# Side-chain replacements in a minibinder against GfsR

The target was the probable HTH-type transcriptional regulator GfsR from Streptomyces halstedii.

Target sequence: MHGAAVTPPSTVSPTPVPTQSAPLSVALVSHRCPDPCEVTGFHSRRVHEPCEIRPSDDVVLFYGPRMGQELRRFSTEANGGLPPFAVLATCLDWDDVCLALDSGAIGYLLEIEDPDLLAAALHCISHGHTILAPQIAEHARVTSCPGGALRQTAAVARPDTSGSATGRTGDSSPSLALSPQEREIMTRLASGLSVREIAVEMRLAEKTVRNYLSHIYGKLGVRSRSQALLRWLGHPGGETAHH

Starting binder sequence: SDSSYSYFEAYYAKNDGEVEKYIKIFEKSPDPLISLIPLLFYLGMSGKFPELKDKVKKKIKELI

This is the structural model for those sequences.
């Protein structure tokens, strides 16, 4: 006799699902109110602590000035359990770039006005590939003057090994010193490949690729992968004006 | 012919012919999606080839 229907639950309009791939889920770490991902149509969720990051998150995006310290805190506390993570920086700071990359970030971007390009960058990051803003390369070229910190770094990094074929000065152009094989390794590293992926593509053992990277660091006068990338991008050796 | 992952070369492309060459190379890679998405990014950041940017975007959608 009592046919009183329970009102149906609130109807939520279905979100249109693209016919291609599902929208990315982005865990956003930011002090800034504007969500940079809103214009991409991706699903972003603001998080404050590493424990808030879910296995279903595709990317962790650190948005703001000098986010490298916060990124390092997240990476350390998560102990390698994070999805791919990157920085979207509001200003260029080379110490911050190095800190973020050394802490395991696979992307470092400057603010991007075109939502399609931001979406492309986030897709790259979500697949575990390195992507860097081209402005980092241009800034590195301007700031890598002869006789500066690179000269000091090369002098400090000079190993006490005998067997150097020739004494090279620390002022050598870094990209001109690389062999063809070393340039192929750096090209792949800059395009986002891991050591393992580089090894597979070049049909080398991972140990061999790591040995090449060690020699590259010596030739470039740097001590880390992130510094090698910055030197390579700021000195795009394949971009010499005349080959 | 073995190593066409230099996406920075697309950023510095000087004409349509160079961009079309990169598109053909990256389409034939073992994983075209992995290659075309960074190409879209760097081609778009250059700002010089909007029609070819849209072509790459369309090709990416066909692979997804």
């Amino acid at each position: 006799m009592h046919g009183a229907a329970v009102t149906p639950p609130s109807t939520v309009s279905p979100t249109p699902v693209p016919t291609q791939s599902a929208p990315l889920s982005v865990a956003l770490v930011s002090h800034r109110c504007p969500d940079p991902c809103e214009v991409t149509g991706f699903h972003s969720r603001r998080v404050h602590e590493p424990c808030e990051i879910r296995p279903s998150d595709d990317v962790v995006l650190f948005y703001g000035p000098r986010m490298g310290q916060e990124l390092r805190r997240f990476s350390t506390e998560a102990n390698g359990g994070l999805p791919p993570f990157a920085v979207l920086a509001t200003c260029l700071d080379w110490d911050d770039v190095c800190l973020a990359l050394d802490s395991g970030a696979i992307g470092y971007l400057l603010e991007i006005e075109d939502p399609d390009l931001l979406a492309a960058a986030l897709h790259c990051i979500s697949h575990g590939h390195t992507i860097l803003a081209p402005q980092i390369a241009e800034h590195a070229r301007v700031t890598s003057c002869p006789g500066g910190a690179l000269r000091q770094t090369a002098a400090v990094a000079r190993p006490d090994t005998s067997g150097s074929a020739t004494g090279r000065t620390g002022d050598s152009s870094p990209s001109l010193a690389l062999s063809p094989q070393e340039r192929e390794i750096m090209t792949r590293l800059a395009s986002g490949l891991s050591v393992r992926e580089i090894a597979v593509e070049m049909r080398l053992a991972e140990k061999t690729v790591r040995n090449y990277l060690s020699h590259i660091y010596g030739k470039l006068g740097v001590r880390s992968r992130s510094q090698a990338l910055l030197r390579w991008l700021g000195h795009p050796g394949g971009e010499t004006a005349h080959h | 012919s073995d190593s066409s992952y230099s996406y920075f070369e697309a950023y510095y492309a000087k004409n349509d012919g160079e961009v079309e060459k990169y598109i053909k190379i990256f389409e034939k890679s073992p994983d075209p999606l992995i290659s075309l998405i960074p190409l879209l990014f760097y081609l778009g950041m250059s700002g010089k080839f909007p029609e070819l940017k849209d072509k790459v975007k369309k090709k990416i959608k066909e692979l997804i």

All structures and outcomes described here were predicted computationally, and none was tested by experiment.

## The chain ends and the helical faces

The first candidate carried Y5R+I64N. Binder Y5 had only grazed target S191, while the terminal I64 had rested against target Q20. By the model's reckoning, this variant was a weaker binder than the starting design, which remained the current lead. R5 still barely reached S191, and N64 moved to target S21. The binder shifted, separating its F41 from target I112 and its Y42 from target I131 and P134, and this lost packing may explain the decline.

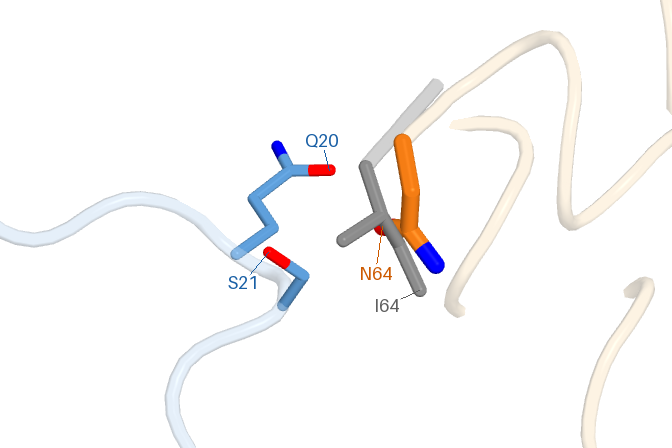
I64N beside target Q20 and S21, with the old side chain in gray, the new one in orange and target residues in blue. These views use one predicted model apiece and draw its polar contacts as dashes; only those that persist from model to model count as bonds in the text.

Y11M+Y12K altered helix 1, where Y11 had packed against target P134 and Y12 had brushed target E138. Were the binder to take on this pair, the predicted result would be a loss of binding. No reliable pose emerged, so contacts could not explain the loss, and neither replacement could be singled out.

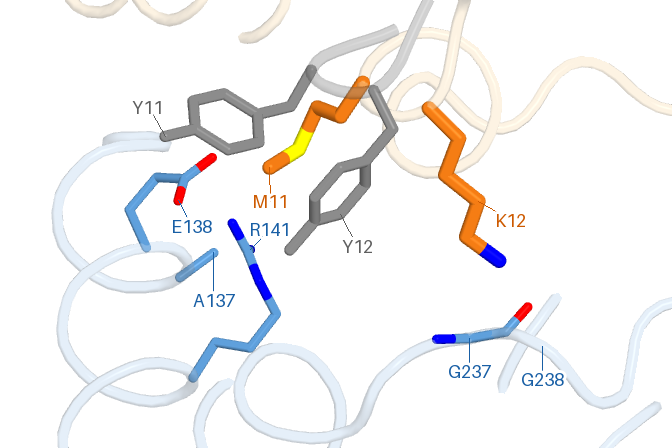
Y11M+Y12K near target A137, E138 and R141, with the old binder laid onto the new pose.

I34Q+G44I changed helix 3, where I34 had lain against target H129 and G44 had scarcely reached target L117. The pair was predicted to render the binder less potent at binding GfsR than the current lead. The binder could not be placed with confidence. A branched side chain in place of glycine might have crowded the interface, but this remained conjecture.

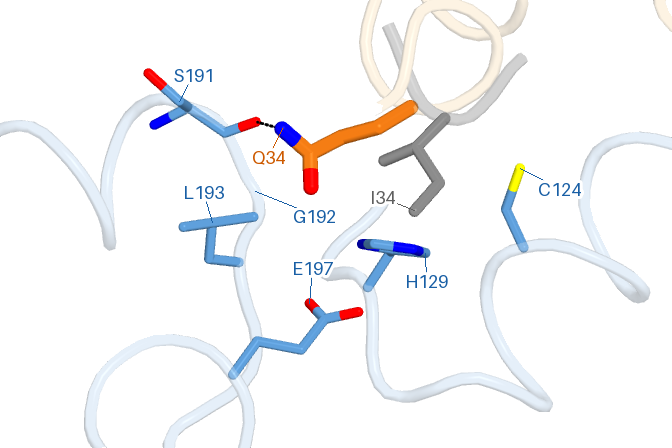
I34Q near target C124, H129 and E197, with the old binder superposed on the new pose.

Y7F+K57L removed the hydroxyl from a tyrosine lying against target S191 and the charge that had paired with target D116. The model judged this variant a far weaker binder than the current lead. Without a dependable pose, the size of the loss could not be traced to particular contacts, and the starting design was retained.

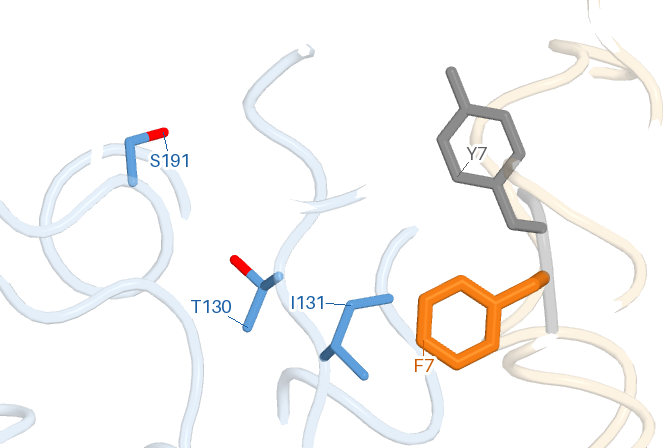
Y7F with target T130, I131 and S191.

## Helix 3 and the preceding loop

I34T+I37H exchanged two isoleucines for polar residues. I34 had touched target H129, and I37 had covered target A120 and C124. Were the binder to adopt both, the expected result would be a large improvement in binding, and this candidate became the current lead. T34 now met target H127, H37 lay against target A120 and H123, and binder L40 gained target L117. This histidine-rich edge plausibly suited moderately polar partners better than purely aliphatic ones, although the credit belonged to the pair.

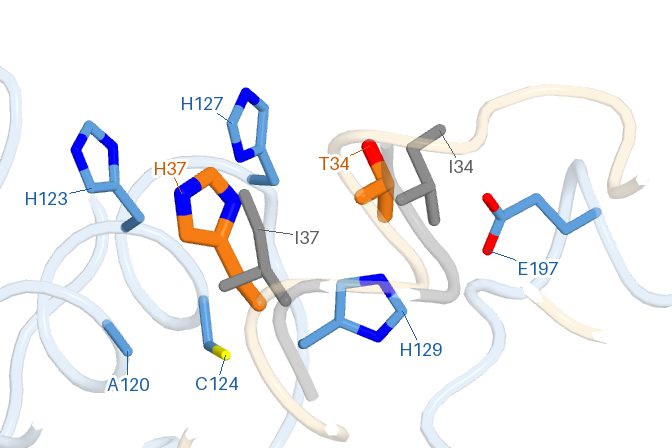
I34T+I37H with target A120, H123, C124, H127 and H129.

In P38N+I64Q, the outgoing proline had contacted target C124 and the isoleucine target Q20. These replacements were predicted to make the binder more potent than the current lead, and both were carried forward. N38 kept the contact with C124, whereas Q64 only skimmed target P18. In the shifted pose, binder T34 formed a hydrogen bond to target H123, and binder P30 reached target E201. Proline cannot donate a backbone hydrogen bond, so its removal may have let helix 3 settle more favorably, though that replacement was not examined alone.

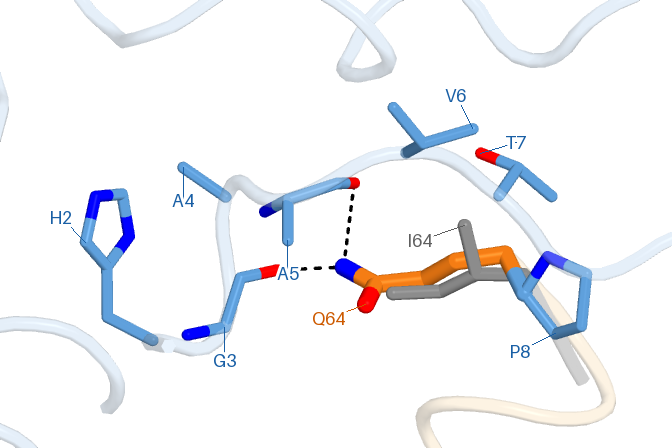
I64Q with target residues H2 through P8.

P30I+L40F replaced the loop proline on target E201 and a leucine lying across target L117 and A120. By the model's estimate, the variant bound about as well as the current lead, which was kept. I30 met target E197 and V200, and F40 added target D116 to the leucine's contacts. However, the pose moved and binder M45 lost target L117, so gains and losses may have cancelled.

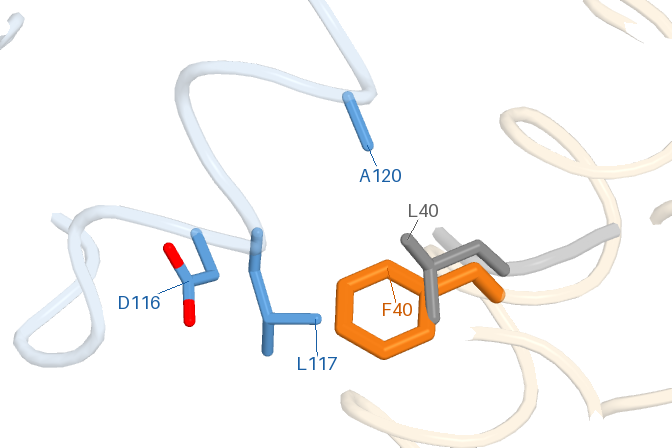
L40F with target D116, L117 and A120.

The next candidate was S6T+F41Y. Binder S6 had touched target S191, and F41 had sat among target L109, I112, L117, A121 and I131. If the binder took on both replacements, essentially no change in binding would be expected. T6 added target T187, while Y41 exchanged I112 for target P134 in a shifted pose. The hydrophobic pocket apparently accommodated the extra hydroxyl without rewarding it, and the pair was set aside.

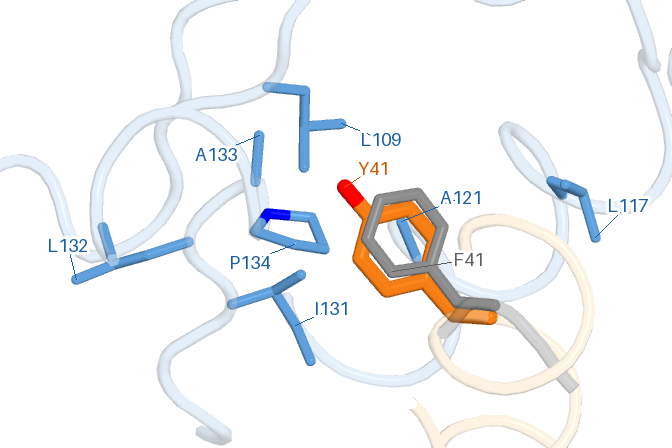
F41Y among target L109, L117, A121, I131 and P134.

F26A+P30I shortened a helix 2 residue that had no persistent target contact and again replaced the proline on target E201. The pair was computed to render the binder more potent than the current lead, and the candidate took its place. I30 lay against target V200 and E201, A26 stayed off the interface, and binder F8 gained target A137. Since P30I had brought no net gain alongside L40F, an indirect effect of F26A on the binder's own packing was possible, but it was not isolated.

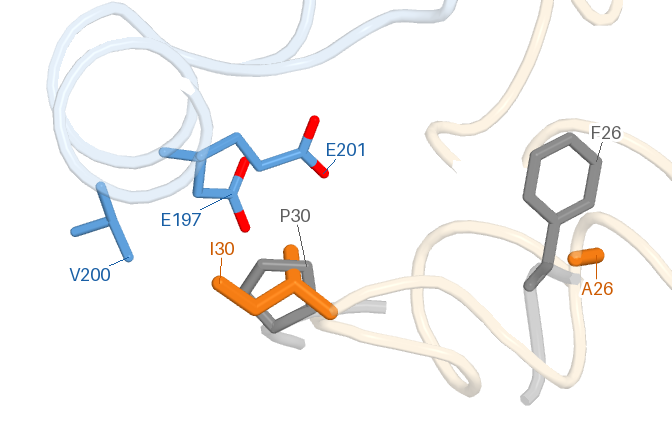
F26A+P30I with target E197, V200 and E201.

## The rim of the interface

K61L+Q64S altered the binder's C-terminal end. In the current lead, K61 touched target Q20, while Q64 touched both Q20 and S21 and formed a hydrogen bond to the latter. The model rated this variant about as good a binder as the current lead, and it was not adopted. L61 moved to target T19, and S64 stayed on S21 without the hydrogen bond, suggesting that this peripheral bond contributed little.

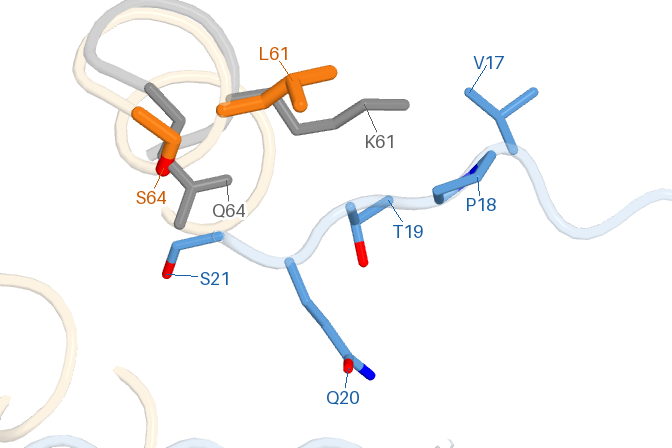
K61L+Q64S beside target T19, Q20 and S21.

Y5W+Q64E enlarged the ring that had grazed target S191 and put a charge at the position bonded to target S21. Were these replacements made, predicted binding would stay about the same, so the current lead stood. W5 lay against target G192, L193 and E197 and formed hydrogen bonds to target E201 and, through its backbone, S191. E64 lost the bond to S21, and binder S6 left target A190. The new contacts may simply have substituted for old ones.

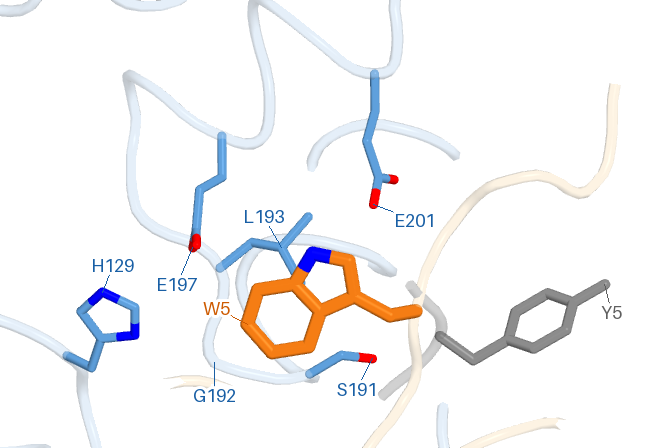
Y5W with target S191, G192, L193, E197 and E201.

In Y7L+L40Y, the original tyrosine had rested on target S191 and the leucine on target L117 and A120. The pair was predicted to leave the binder about as potent as the current lead and was not kept. L7 hardly reached S191, Y40 contacted target D116 and L117, and binder Y5 settled against target H129, S191 and L193. That neighboring ring may have compensated for the one removed.

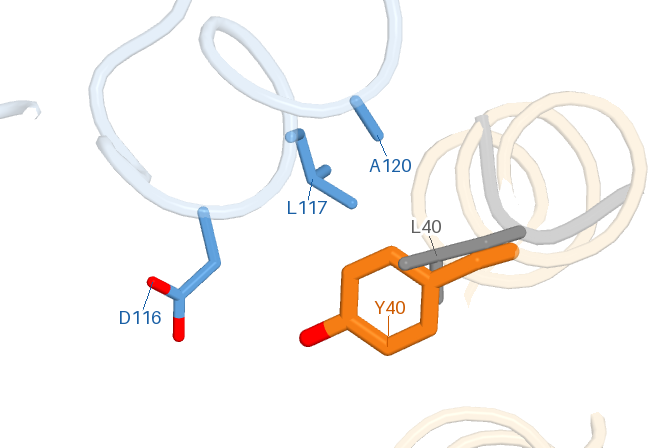
L40Y beside target D116, L117 and A120.

L40F+K57F replaced the same leucine together with the lysine that formed a salt bridge to target D116. By the model's reckoning, this variant roughly matched the current lead in binding, without displacing it. Both new rings touched D116, and F40 retained target L117 and A120. As the pose shifted, binder D2 paired with target R188 but also approached the like charges of target E184 and E201. The K57 salt bridge thus seemed dispensable in this setting, perhaps because aromatic packing made up for it.

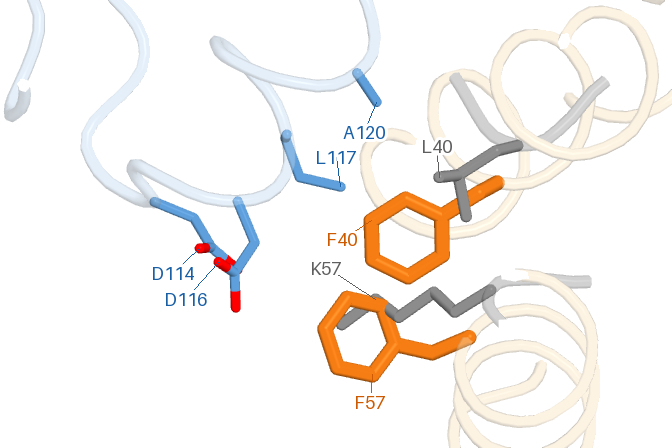
L40F+K57F with target D114, D116, L117 and A120.

## The hydrophobic center and its surroundings

D31A+Y42M removed an aspartate lying near the like-charged target E197 and a tyrosine that had packed against target P134 and hydrogen-bonded to the backbone of target L132. Were the binder to accept both, the modelled result would be weaker binding than that of the current lead. The pose shifted, with A31 touching E197 but M42 barely reaching L132 and P134. Loss of the ring's packing probably outweighed any relief of repulsion, although the two effects were not separated.

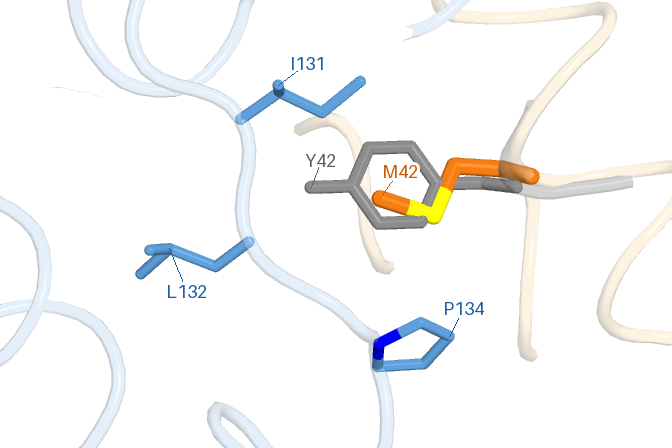
Y42M with target I131, L132 and P134.

S3L+K21E involved a serine in glancing contact with target R188 and E201 and a helix 2 lysine with no lasting target contact. The computed potency remained close to that of the current lead, which was retained. In a shifted pose, L3 only brushed target T240 and A241, and E21 found no steady partner. Both positions appeared too loosely engaged to matter much.

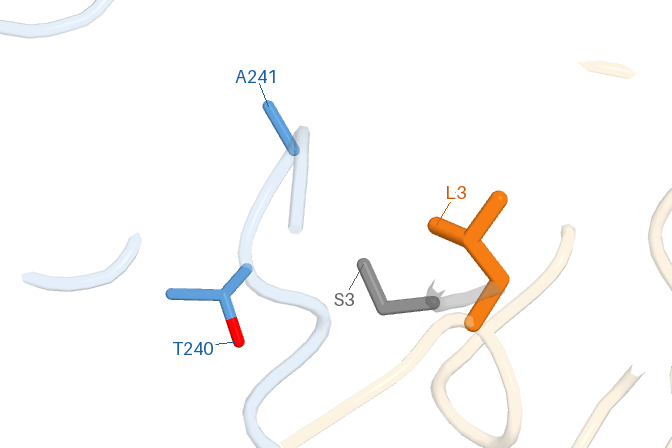
S3L near target T240 and A241, with the old binder overlaid on the new pose.

K21E+M45E combined the same charge reversal with replacement of a methionine lying against target L117 and P134. In the model's assessment, the variant was about as good a binder as the current lead, and it was not carried forward. E45 kept both contacts, and binder D2 gained a salt bridge to target R188. The glutamate's methylene groups may have supplied the packing while its charge remained exposed to solvent.

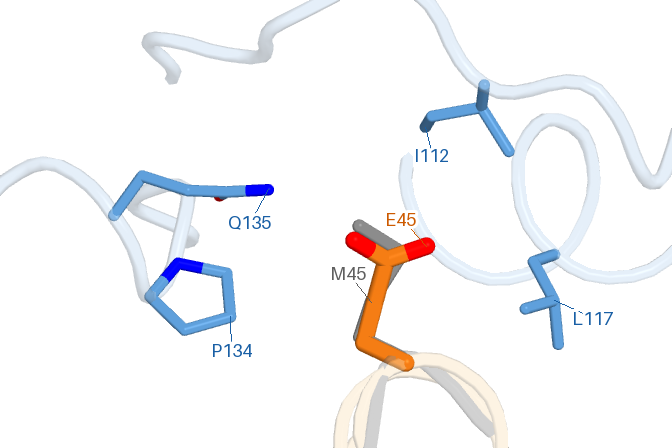
M45E with target I112, L117, P134 and Q135.

Y11M+T34Y replaced the tyrosine on target P134 and a threonine that had hydrogen-bonded to target H123 while touching target C124, H127 and H129. Were the binder given this pair, no appreciable change in binding would be expected, and the current lead stayed. M11 preserved the P134 contact. With the binder repositioned, Y34 lost H123 and H127 but reached target E197 and bonded to the backbone of target G192, apparently an even exchange. The tolerance of M11 here hinted that Y12K had driven the earlier loss, although the surrounding sequence differed.

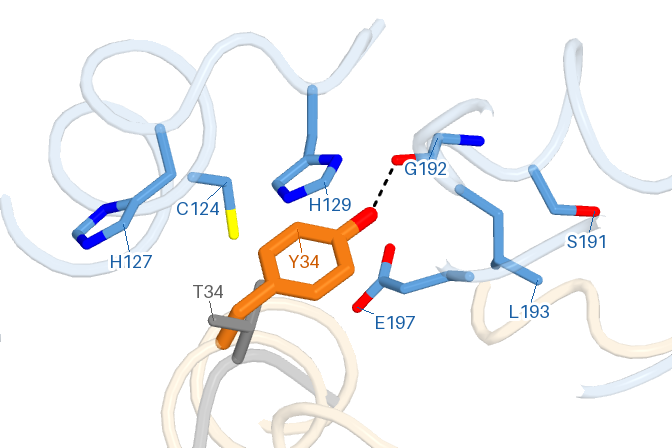
T34Y with target C124, H129, G192 and E197.

F41Y+Y42F moved a hydroxyl between adjacent rings. F41 had contacted target L109, I112, L117, A121, I131 and P134, while Y42 had touched P134 and bonded to the backbone of target L132. The exchange was predicted to leave the binder about equally potent, so the current lead was unchanged. Y41 lost L109 and I112, and F42 kept P134 without the hydrogen bond. Set against the Y42M candidate, this suggested that the ring at position 42 mattered more than its hydroxyl.

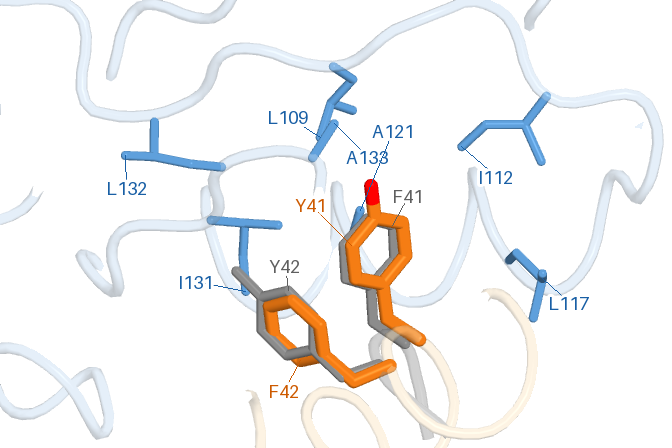
F41Y+Y42F among target L109, I112, L117, A121, I131 and L132.

E9S+D31K replaced two acidic residues, one without a stable target contact and the other close to target E197. By the model's account, this variant bound about as well as the current lead and did not succeed it. The pose shifted, leaving S9 barely in reach of target P236 and K31 of target H129. The lysine formed no salt bridge with E197, which may be why the charge reversal brought no evident benefit.

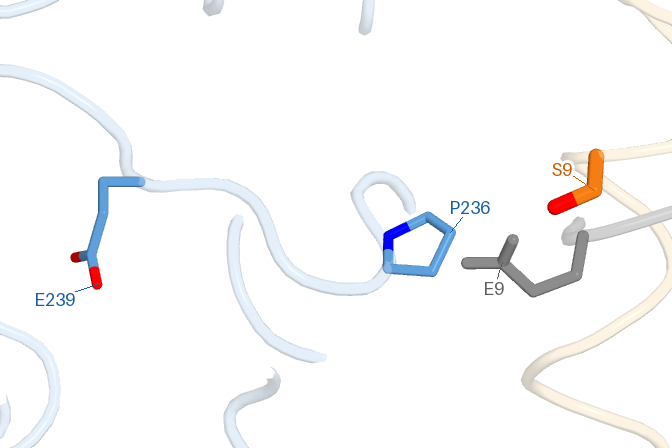
E9S near target P236 and E239.

## The interface as a whole

The best design overall carried F26A+P30I+I34T+I37H+P38N+I64Q. It was predicted to bind far better than the starting design, and its interface was modelled with confidence.

Final binder sequence: SDSSYSYFEAYYAKNDGEVEKYIKIAEKSIDPLTSLHNLLFYLGMSGKFPELKDKVKKKIKELQ

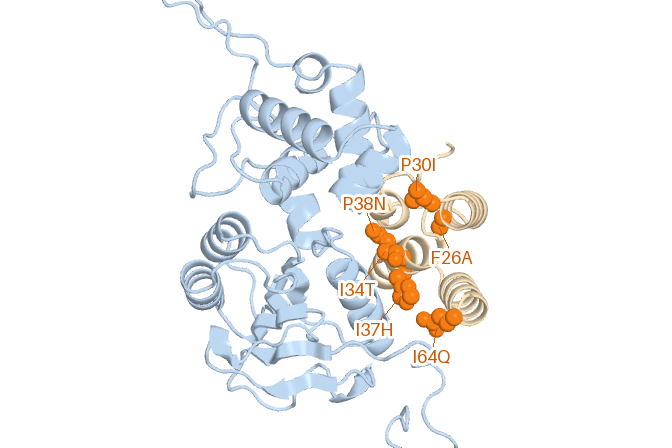
The final complex, with the target in pale blue, the binder in pale orange and side chains that differ from the start as orange spheres.

The predictions favored a binder centered on helix 3, with an aromatic ring at position 41 in the pocket around target L117, A121 and I131, and another at position 42 against target P134. Phenylalanine or tyrosine served at either. Beside them, binder position 40 accepted leucine or an aromatic residue, and position 45 methionine or glutamate. Toward target H123, C124 and H127, the preference was for polar side chains: T34 with H37 gave the largest predicted gain, and N38 was part of a further one. I30 against target V200 and E201 was favored in combination with A26.

Around this center, binder F8 and Y11 covered target P134, binder Y12 hydrogen-bonded to target E138 and R141, and binder K53 and K57 paired with target D114 and D116. Additional contacts at the binder's N-terminus tended to displace others without improving predicted binding. The predictions argued against losing the ring at position 42 and, more tentatively, against lysine at 12, arginine at 5 and bulk at 44, each seen only within a pair. Y7F+K57L was strongly disfavored in the starting design, although both positions tolerated other replacements in the final one.